Client: Which surface of the target, a CIA30 family protein from a Flavobacteriales bacterium, does this nanobody cover?

Target: MSKLLTNTFIYIIFIFSFNNANCQCILNFDSKQSVNKWKTINDDVMGGVSTSDIKYINNDYAMFSGNVSLENNGGFASIRRQLSGVNLYNKKSIVLKVKGDGKNYQLRIKKNRFDYYSYVYSFPTSGNWESVSVELASMYPSFRGQRLDFSNFSAKQIQQISILIANNKEEQFNLIIDEICIQ

Starting nanobody: QVQLVESGGGLVQAGGSLRLSCAASGRTFSIKVMAWFRRAPGKEREFVAAIYWSDGTTYYTDSVKGRFTISRDHAKNTVSLQMNSLRPEDTAVYYCAAELEDYGHYEPFYSWGQGTRVTVSA

Here is the predicted structure of the unmutated complex.
């Protein structure tokens, strides 16, 4: 009885350890504290009037929602998370598990938190739960909405991650985020 | 409406030293971070050093650690970069940049100086 249970336990542990070696989720929203590490950055920093919030919902998710206005040369809302330097050795993609509203969003990352520019990937949403796979090498450098004339992302770390909405129109939006992983 | 003015650039032999200075002026703003960036010919602007205005915490890119020292003067709203043991690869235009507490842009370093040229000869 105990010998059989011991062998089963070892087998289960080995299987779970093996499965965790291929994908690493670096951000989840399993607590209010995990959501509180995100900050809203909206176009009010440049005189705009867009609003947004990020909330902990259903014990598992973050809800990024608000209202985008084009007034006063505005037109964006975002949430931003500083990271201590996530190691990307042997990783090629960022995977977001999200439920959007049919609108387009941008994933933005910085290799160094003091970089003046971000690497960007724009993605549509379907209105259903989905995984968005972002190839790191496809992320292009951008500053003030302008693509910069140098290579796409090739660094081995990220120190900042942001999600942004900027579709050049007035709109209400709602994006639910389950987790963000690297693979 | 913060204006940043760099000074102290010039020509120096490898192994030598220079001290850059940057003065912030204009309307009342609260400075959060002052930083130095540099752009070598044919390259993108890269981070060199930063200092948090309130507590003086400093950060450096790896290639300058132990050689460069950033410092601040609260009373004069100035930041300085002491550059020692200079190498030819330190040749660049050096830019002062500021991140403000309450008014800025989506990207943190919205306010920039015009730059000061540093040339390090072999």
């Amino acid at each position: 009885m105990s010998k059989l249970l011991t062998n089963t336990f070892i087998y289960i542990i080995f299987i779970f350890s093996f499965n965790n070696a291929n994908c690493q989720c670096i951000l989840n929203f399993d607590s209010k504290q995990s959501v509180n590490k995100w900050k809203t950055i909206n176009d009010d920093v440049m005189g705009g009037v867009s609003t947004s919030d990020i909330k902990y919902i259903n014990n598992d998710y973050a809800m990024f929602s608000g209202n985008v206005s084009l007034e006063n040369n505005g037109g964006f809302a975002s949430i931003r998370r500083q990271l201590s330097g996530v190691n990307l050795y042997n990783k090629k993609s960022i995977v977001l598990k999200v439920k959007g509203d049919g609108k387009n969003y941008q994933l933005r990352i910085k290799k160094n938190r003091f970089d003046y520019y971000s690497y960007v990937y724009s993605f549509p949403t379907s209105g259903n739960w989905e995984s968005v796979s972002v190839e790191l090498a496809s992320m292009y450098p951008s500053f003030r909405g302008q693509r910069l004339d140098f290579s796409n992302f090739s660094a081995k770390q990220i120190q900042q991650i942001s999600i942004l909405i900027a579709n050049n129109k007035e709109e209400q939006f709602n994006l639910i985020i389950d987790e963000i992983c690297i693979q | 409406q913060v204006q940043l003015v760099e000074s102290g650039g010039g020509l120096v032999q490898a192994g030598g030293s220079l001290r850059l200075s940057c003065a912030a002026s204009g309307r009342t703003f609260s400075i959060k971070v002052m930083a130095w960036f540099r752009r070598a010919p044919g390259k993108e602007r890269e981070f060199v050093a930063a200092i948090y205005w309130s507590d003086g915490t400093t950060y450096y890119t790896d290639s300058v650690k132990g050689r460069f020292t950033i410092s601040r003067d609260h009373a004069k709203n100035t930041v300085s970069l002491q550059m020692n043991s200079l190498r030819p690869e330190d040749t660049a235009v050096y830019y002062c940049a500021a991140e403000l507490e309450d008014y800025g842009h989506y990207e943190p370093f919205y306010s920039w100086g015009q730059g000061t040229r540093v040339t390090v000869s072999a």

Consultant: It covers aromatic loops carrying target Phe114, Tyr116 and Phe143, and a basic patch formed by Arg108, Lys110 and Arg144. The binder's CDR2 and framework meet Phe114 and Tyr116, while CDR3 reaches across the basic patch. Numbering is sequential along each chain, not an antibody scheme. All structures and binding outcomes here are computational estimates, not measurements.

Client: What happens to affinity when the binder's glutamate 101 is mutated to arginine?

Consultant: Predicted affinity holds steady. Neither Glu101 nor Arg101 makes a lasting target contact from this CDR3 position, which probably explains why reversing the charge is tolerated. The starting design stays.

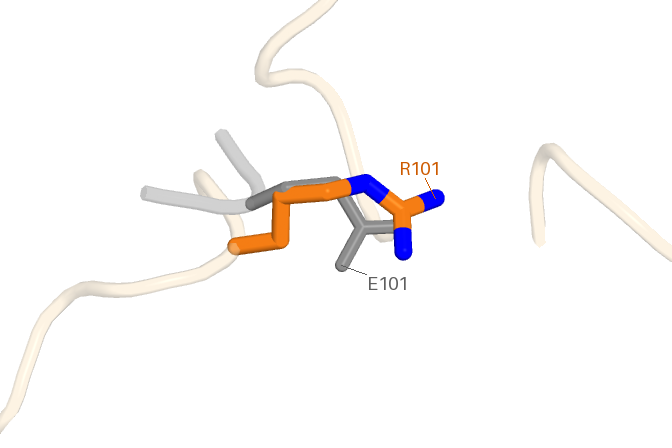
Glutamate 101 to arginine, with the old side chain gray and the new one orange; target residues, blue in close-ups, are too distant to appear here. In every panel, a dashed line is a polar contact in that particular model; the description keeps to bonds found in a majority of the models.

Client: Would a mutant with valine 33 to lysine and tyrosine 106 to histidine outcompete the starting design?

Consultant: No, it is predicted to lose by a wide margin. Val33 in CDR1 only grazes target Phe114, but Tyr106 in CDR3 lies against target Ile41, Phe76, Arg108 and Leu164, hydrogen bonding to Ser162 and, through its backbone, Arg80. The mutant cannot be placed reliably, and neither mutation can be blamed alone.

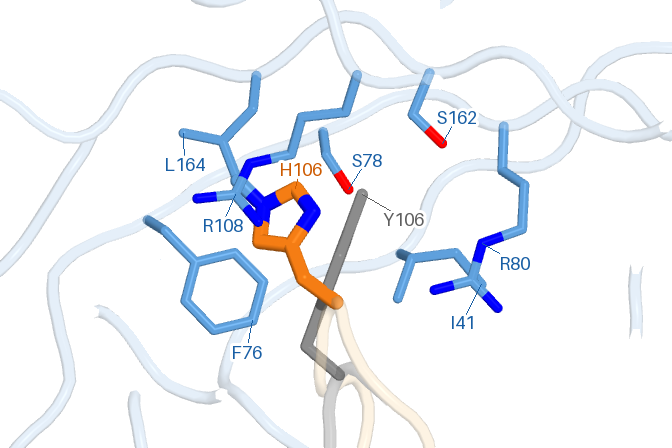
Tyrosine 106 to histidine, among target residues including Ile41, Phe76, Arg108 and Leu164.

Client: For binding, is tyrosine 110 to phenylalanine an improvement or a regression?

Consultant: A predicted regression. Tyr110 in CDR3 rests against target Arg144 and hydrogen bonds to it through the backbone. Phenylalanine lacks only the hydroxyl and could in principle do both, so those contacts do not explain the loss, and the mutant has no dependable structure to consult.

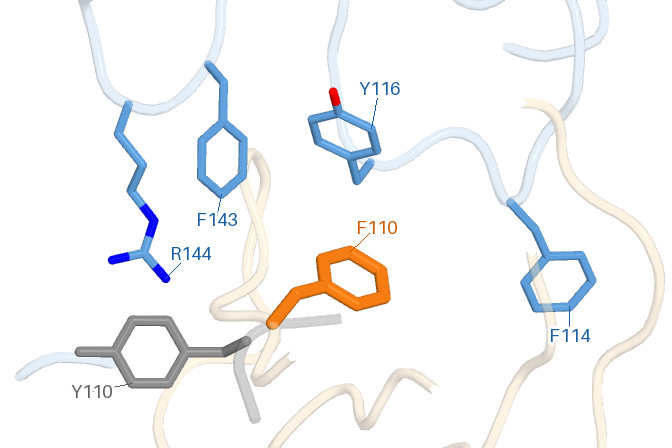
Tyrosine 110 to phenylalanine, with target Phe114, Tyr116, Phe143 and Arg144.

Client: Tell me whether tyrosine 59 to asparagine raises, lowers or preserves binding.

Consultant: Preserves it, as modelled. Asn59 in CDR2 still meets target Phe114, as Tyr59 does, so a ring seems unnecessary here. Elsewhere, binder Phe109 trades target Phe114 for Arg144, binder Tyr110 gains a hydrogen bond to the Phe114 backbone, and binder Arg45 leaves target Tyr116. The mutation is not kept.

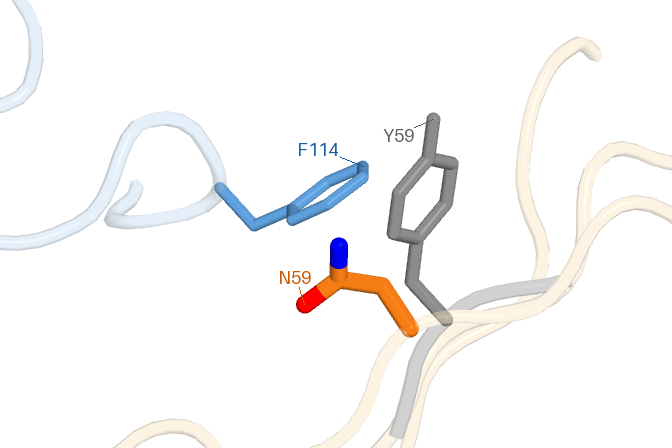
Tyrosine 59 to asparagine, beside target Phe114.

Client: What is your best estimate of whether tyrosine 110 to aspartate strengthens, weakens or preserves binding?

Consultant: Preserves it, by this estimate. Asp110 only brushes target Arg144, giving up the tyrosine's packing and backbone hydrogen bond. New contacts may compensate: binder Tyr59 reaches target Arg113, and binder His105 reaches Arg144. Since aspartate is tolerated where phenylalanine is not, a ring does not seem to be what matters here. The starting design remains.

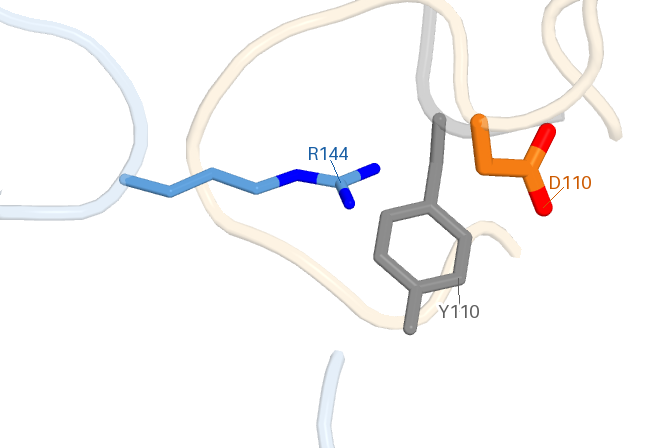
Tyrosine 110 to aspartate, beside target Arg144.

Client: How does affinity respond to glutamate 107 to phenylalanine?

Consultant: Computed affinity falls. Glu107 in CDR3 forms salt bridges with target Arg108 and Lys110 and leans on Phe143. The mutant's placement is uncertain, but a neutral ring cannot pair with those positive charges, which is a likely cost.

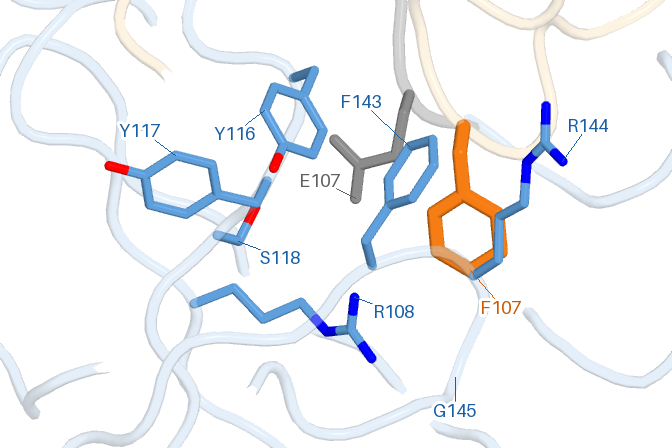
Glutamate 107 to phenylalanine, with target residues including Arg108, Tyr116, Phe143 and Arg144.

Client: Would tyrosine 59 to valine together with tyrosine 106 to histidine outcompete the best design so far?

Consultant: No, it is expected to lose. The pair alters both the CDR2 contact with target Phe114 and the CDR3 contact around target Phe76 and Leu164, and no trustworthy arrangement emerges. Both mutants carrying His106 fare worse, hinting that the smaller, more polar ring fits poorly, though neither isolates it.

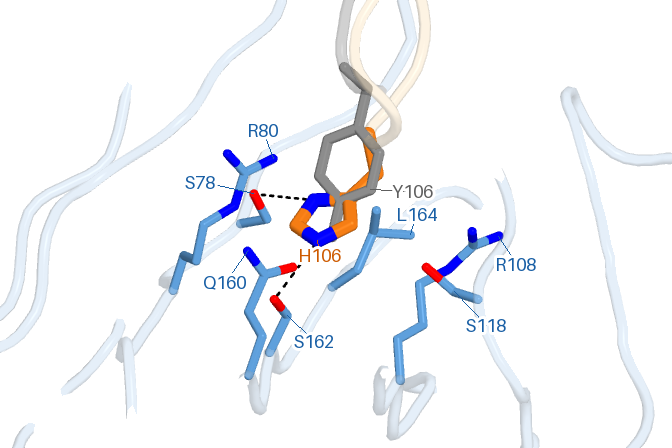
Tyrosine 106 to histidine, with target residues including Arg80, Arg108, Ser162 and Leu164.

Client: Is tyrosine 59 to tryptophan with glycine 104 to valine an improvement or a regression?

Consultant: A regression in predicted binding. Gly104 in CDR3 makes a backbone-to-backbone hydrogen bond with target Val45, and binder Tyr59 sits against target Phe114. Branched valine could restrict the loop, or tryptophan could crowd its neighbours, but without a reliable mutant structure the cause stays open.

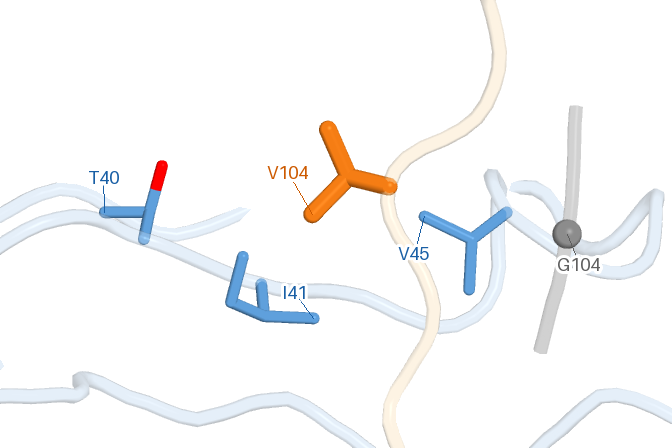
Glycine 104 to valine, with the mutant laid onto the earlier design's pose near target Thr40, Ile41 and Val45.

Client: Does phenylalanine 109 to aspartate raise, lower or preserve binding?

Consultant: Raises it, in the prediction. Phe109 in CDR3 lies against target Phe114, whereas Asp109 forms a salt bridge with target Arg144, so an acid plausibly suits this basic neighbourhood better. Binder Phe47, Tyr59 and His105 also gain contacts with target Asn112, Arg113 and Arg144 respectively, while binder Arg45 loses target Tyr116. This mutant becomes the best design so far.

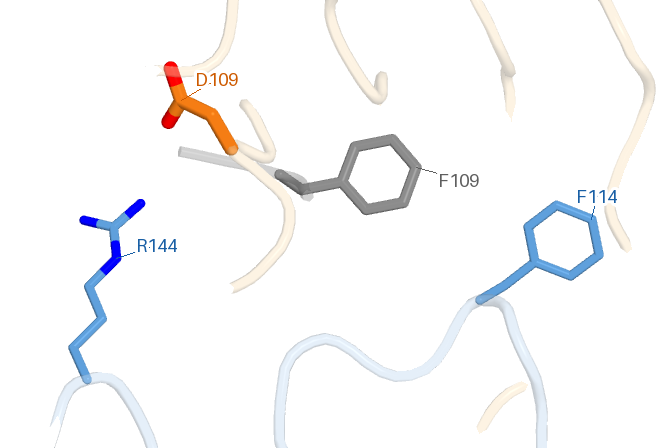
Phenylalanine 109 to aspartate, with target Phe114 and Arg144.

Client: What happens to affinity when glutamate 107 to leucine and proline 108 to methionine are added to that design?

Consultant: Predicted affinity falls. Leu107 touches target Met46 in place of the glutamate's salt bridge to Arg108 and contact with Phe143. Binder Pro108 rests on target Tyr116, whereas Met108 merely skims that loop, and binder His105 loses target Arg144. Either CDR3 mutation could be responsible, and neither is kept.

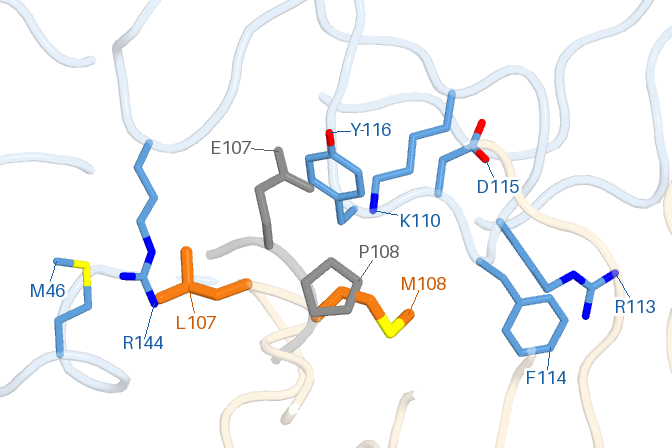
Glutamate 107 to leucine and proline 108 to methionine, with target residues including Met46, Lys110 and Tyr116.

Client: Would the tyrosine 103 to glutamate mutant outcompete the best design so far?

Consultant: Yes, the prediction suggests it would. Tyr103 in CDR3 makes only glancing contact with target Val45 and Arg80, and Glu103 just grazes Val45, so direct contacts do not explain the gain. Glu103 is carried forward alongside Asp109.

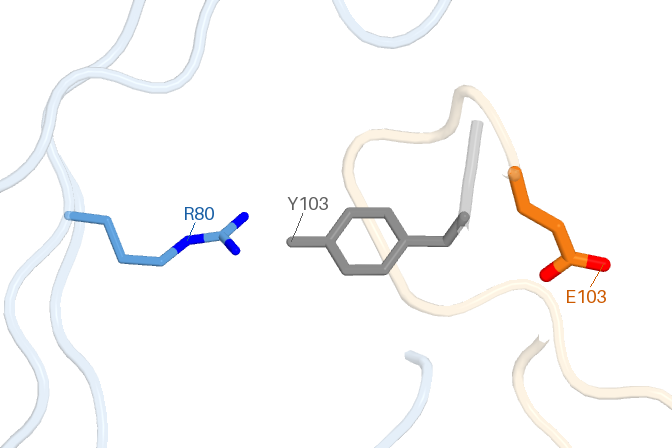
Tyrosine 103 to glutamate, near target Arg80.

Client: In terms of binding, is glycine 104 to tyrosine a step forward or back?

Consultant: Neither; it is predicted to perform on par. In this design binder Gly104 only brushes target Val45 and Met46. Tyr104 settles against Val45, so there seems to be room for a large side chain, but little reward. Glycine stays.

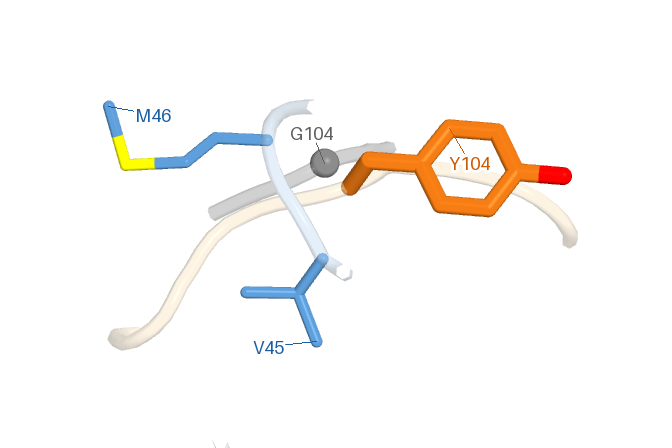
Glycine 104 to tyrosine, with target Val45 and Met46.

Client: Do glutamate 103 to leucine and glutamate 107 to aspartate together raise, lower or preserve binding?

Consultant: They raise it, as computed. Leu103 has no persistent target contact, where Glu103 grazes target Val45. Asp107 keeps the glutamate's salt bridges to target Arg108 and Lys110, its hydrogen bond to Ser118 and its packing against Tyr117 and Phe143. It adds contact with target Tyr116 and Arg144, including hydrogen bonds to the latter.

Nearby, binder Tyr106 switches its backbone hydrogen bond from target Arg80 to Lys110, and binder Asp109 exchanges its salt bridge with target Arg144 for contact with Phe143. The shorter acid may draw the loop closer, though its effect cannot be separated from the leucine's. Both join Asp109 in the best design so far.

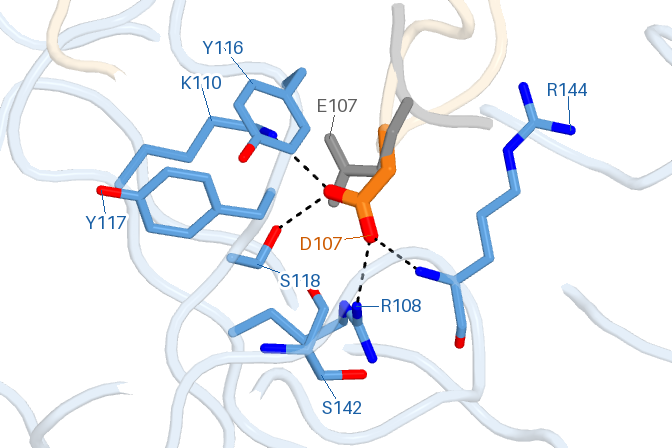
Glutamate 107 to aspartate, with target residues including Arg108, Lys110, Ser118 and Arg144.

Client: Could you estimate whether aspartate 107 to serine strengthens, weakens or preserves binding?

Consultant: Weakens it greatly, by this estimate. The aspartate's salt bridges and hydrogen bonds disappear, and the binder shifts, leaving Ser107 against target Ile41. Binder His105 loses target Arg144, binder Tyr106 loses target Phe76, and binder Lys32 ends up near the similarly charged target Arg113. The acid appears to anchor CDR3 in a way a small neutral side chain cannot.

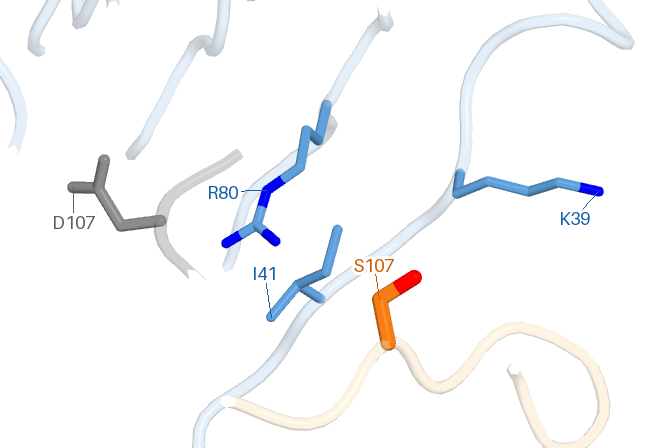
Aspartate 107 to serine, with the old binder laid onto the new pose near target Lys39, Ile41 and Arg80.

Client: What does tyrosine 59 to phenylalanine do to affinity?

Consultant: Modelled affinity holds steady. Binder Tyr59 now contacts target Arg113 and Phe114, and Phe59 retains only Phe114. The hydroxyl and the Arg113 contact therefore look dispensable, in keeping with the earlier tolerance of asparagine. Tyrosine stays.

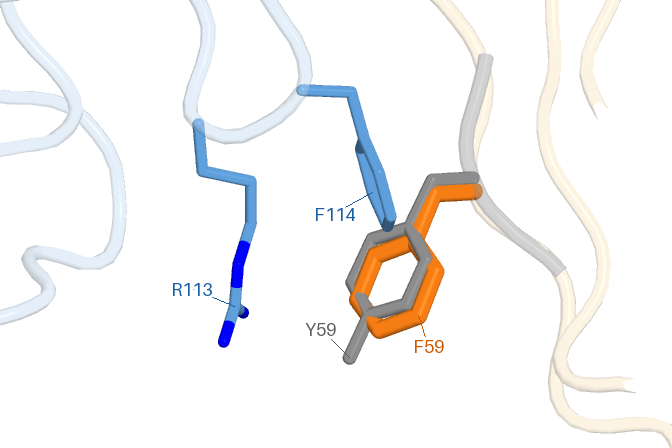
Tyrosine 59 to phenylalanine, with target Arg113 and Phe114.

Client: Would the proline 108 to valine mutant beat the best design so far in competition for the target?

Consultant: No, it is predicted to lose. Pro108 sits against target Tyr116, while Val108 only skims it and its surroundings. Binder Tyr106 and Asp109 return to their earlier bonds with target Arg80 and Arg144 respectively, and binder His105 loses target Val45. Proline's rigid ring may both supply packing and hold CDR3 in shape, and it is retained.

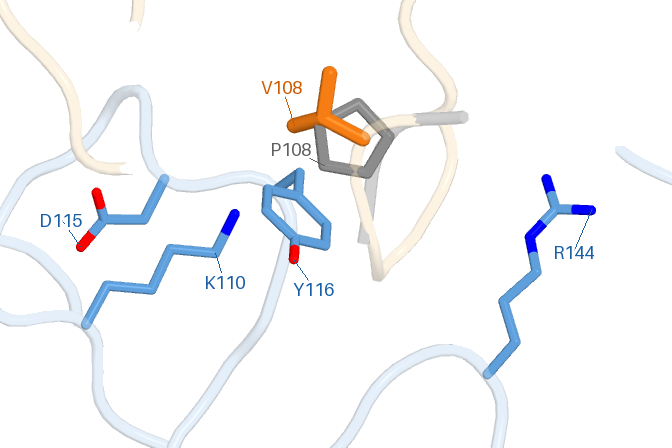
Proline 108 to valine, with target Lys110, Asp115, Tyr116 and Arg144.

Client: Is glycine 104 to arginine with tyrosine 106 to arginine an improvement or a regression?

Consultant: A large regression in predicted binding. Arg104 lies against target Val45, which the glycine hardly reaches. Arg106 keeps the tyrosine's contact with target Phe76 but loses Leu164 and brings a positive charge close to target Arg108. Binder Asp107 also loses its salt bridge to Arg108, although binder Asp109 regains one with target Arg144. Repulsion from the basic patch is a reasonable inference, but the two mutations are not separated, and neither is kept.

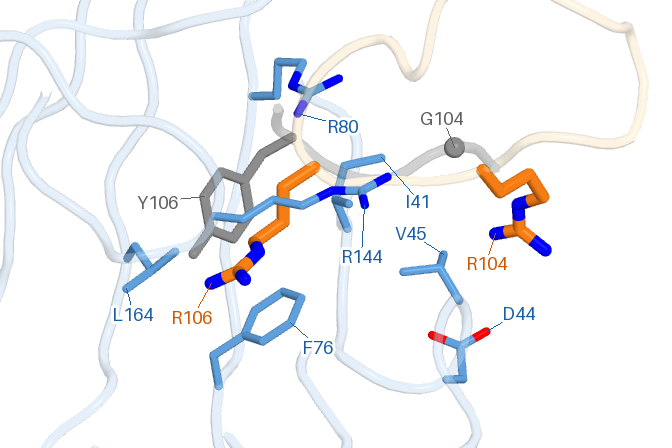
Glycine 104 to arginine and tyrosine 106 to arginine, with target residues including Val45, Phe76, Arg80 and Leu164.

Client: Which design comes out best overall?

Consultant: The one carrying tyrosine 103 to leucine, glutamate 107 to aspartate and phenylalanine 109 to aspartate, all in CDR3. Its predicted binding is far better than the starting design's, with moderate confidence in the modelled interface.

Its sequence: QVQLVESGGGLVQAGGSLRLSCAASGRTFSIKVMAWFRRAPGKEREFVAAIYWSDGTTYYTDSVKGRFTISRDHAKNTVSLQMNSLRPEDTAVYYCAAELEDLGHYDPDYSWGQGTRVTVSA

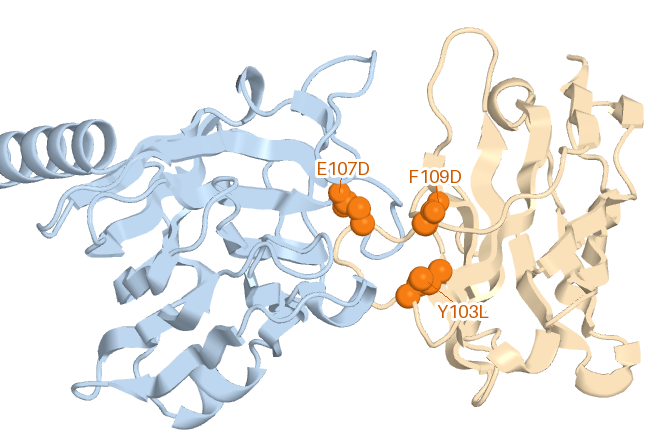
The whole final complex, with the target pale blue, the binder pale orange and side chains that differ from the start as orange spheres.

Client: So what does this target want from a binder?

Consultant: The predictions favor an acid at binder position 107, facing target Arg108 and Lys110, with aspartate doing best in combination with Leu103. Around it they favor binder Tyr106 against target Phe76 and Leu164, binder Pro108 against target Tyr116, and aspartate over phenylalanine at 109, near target Phe143 and Arg144. Binder Phe47, Ala50, Tyr52 and Tyr59 gather around target Phe114, although position 59 also accepts asparagine or phenylalanine.

They disfavor a neutral side chain at 107, valine at 108 and phenylalanine at 110. Replacing Tyr106 or bringing positive charge against the basic patch also looks unfavorable, though that evidence comes from paired mutations.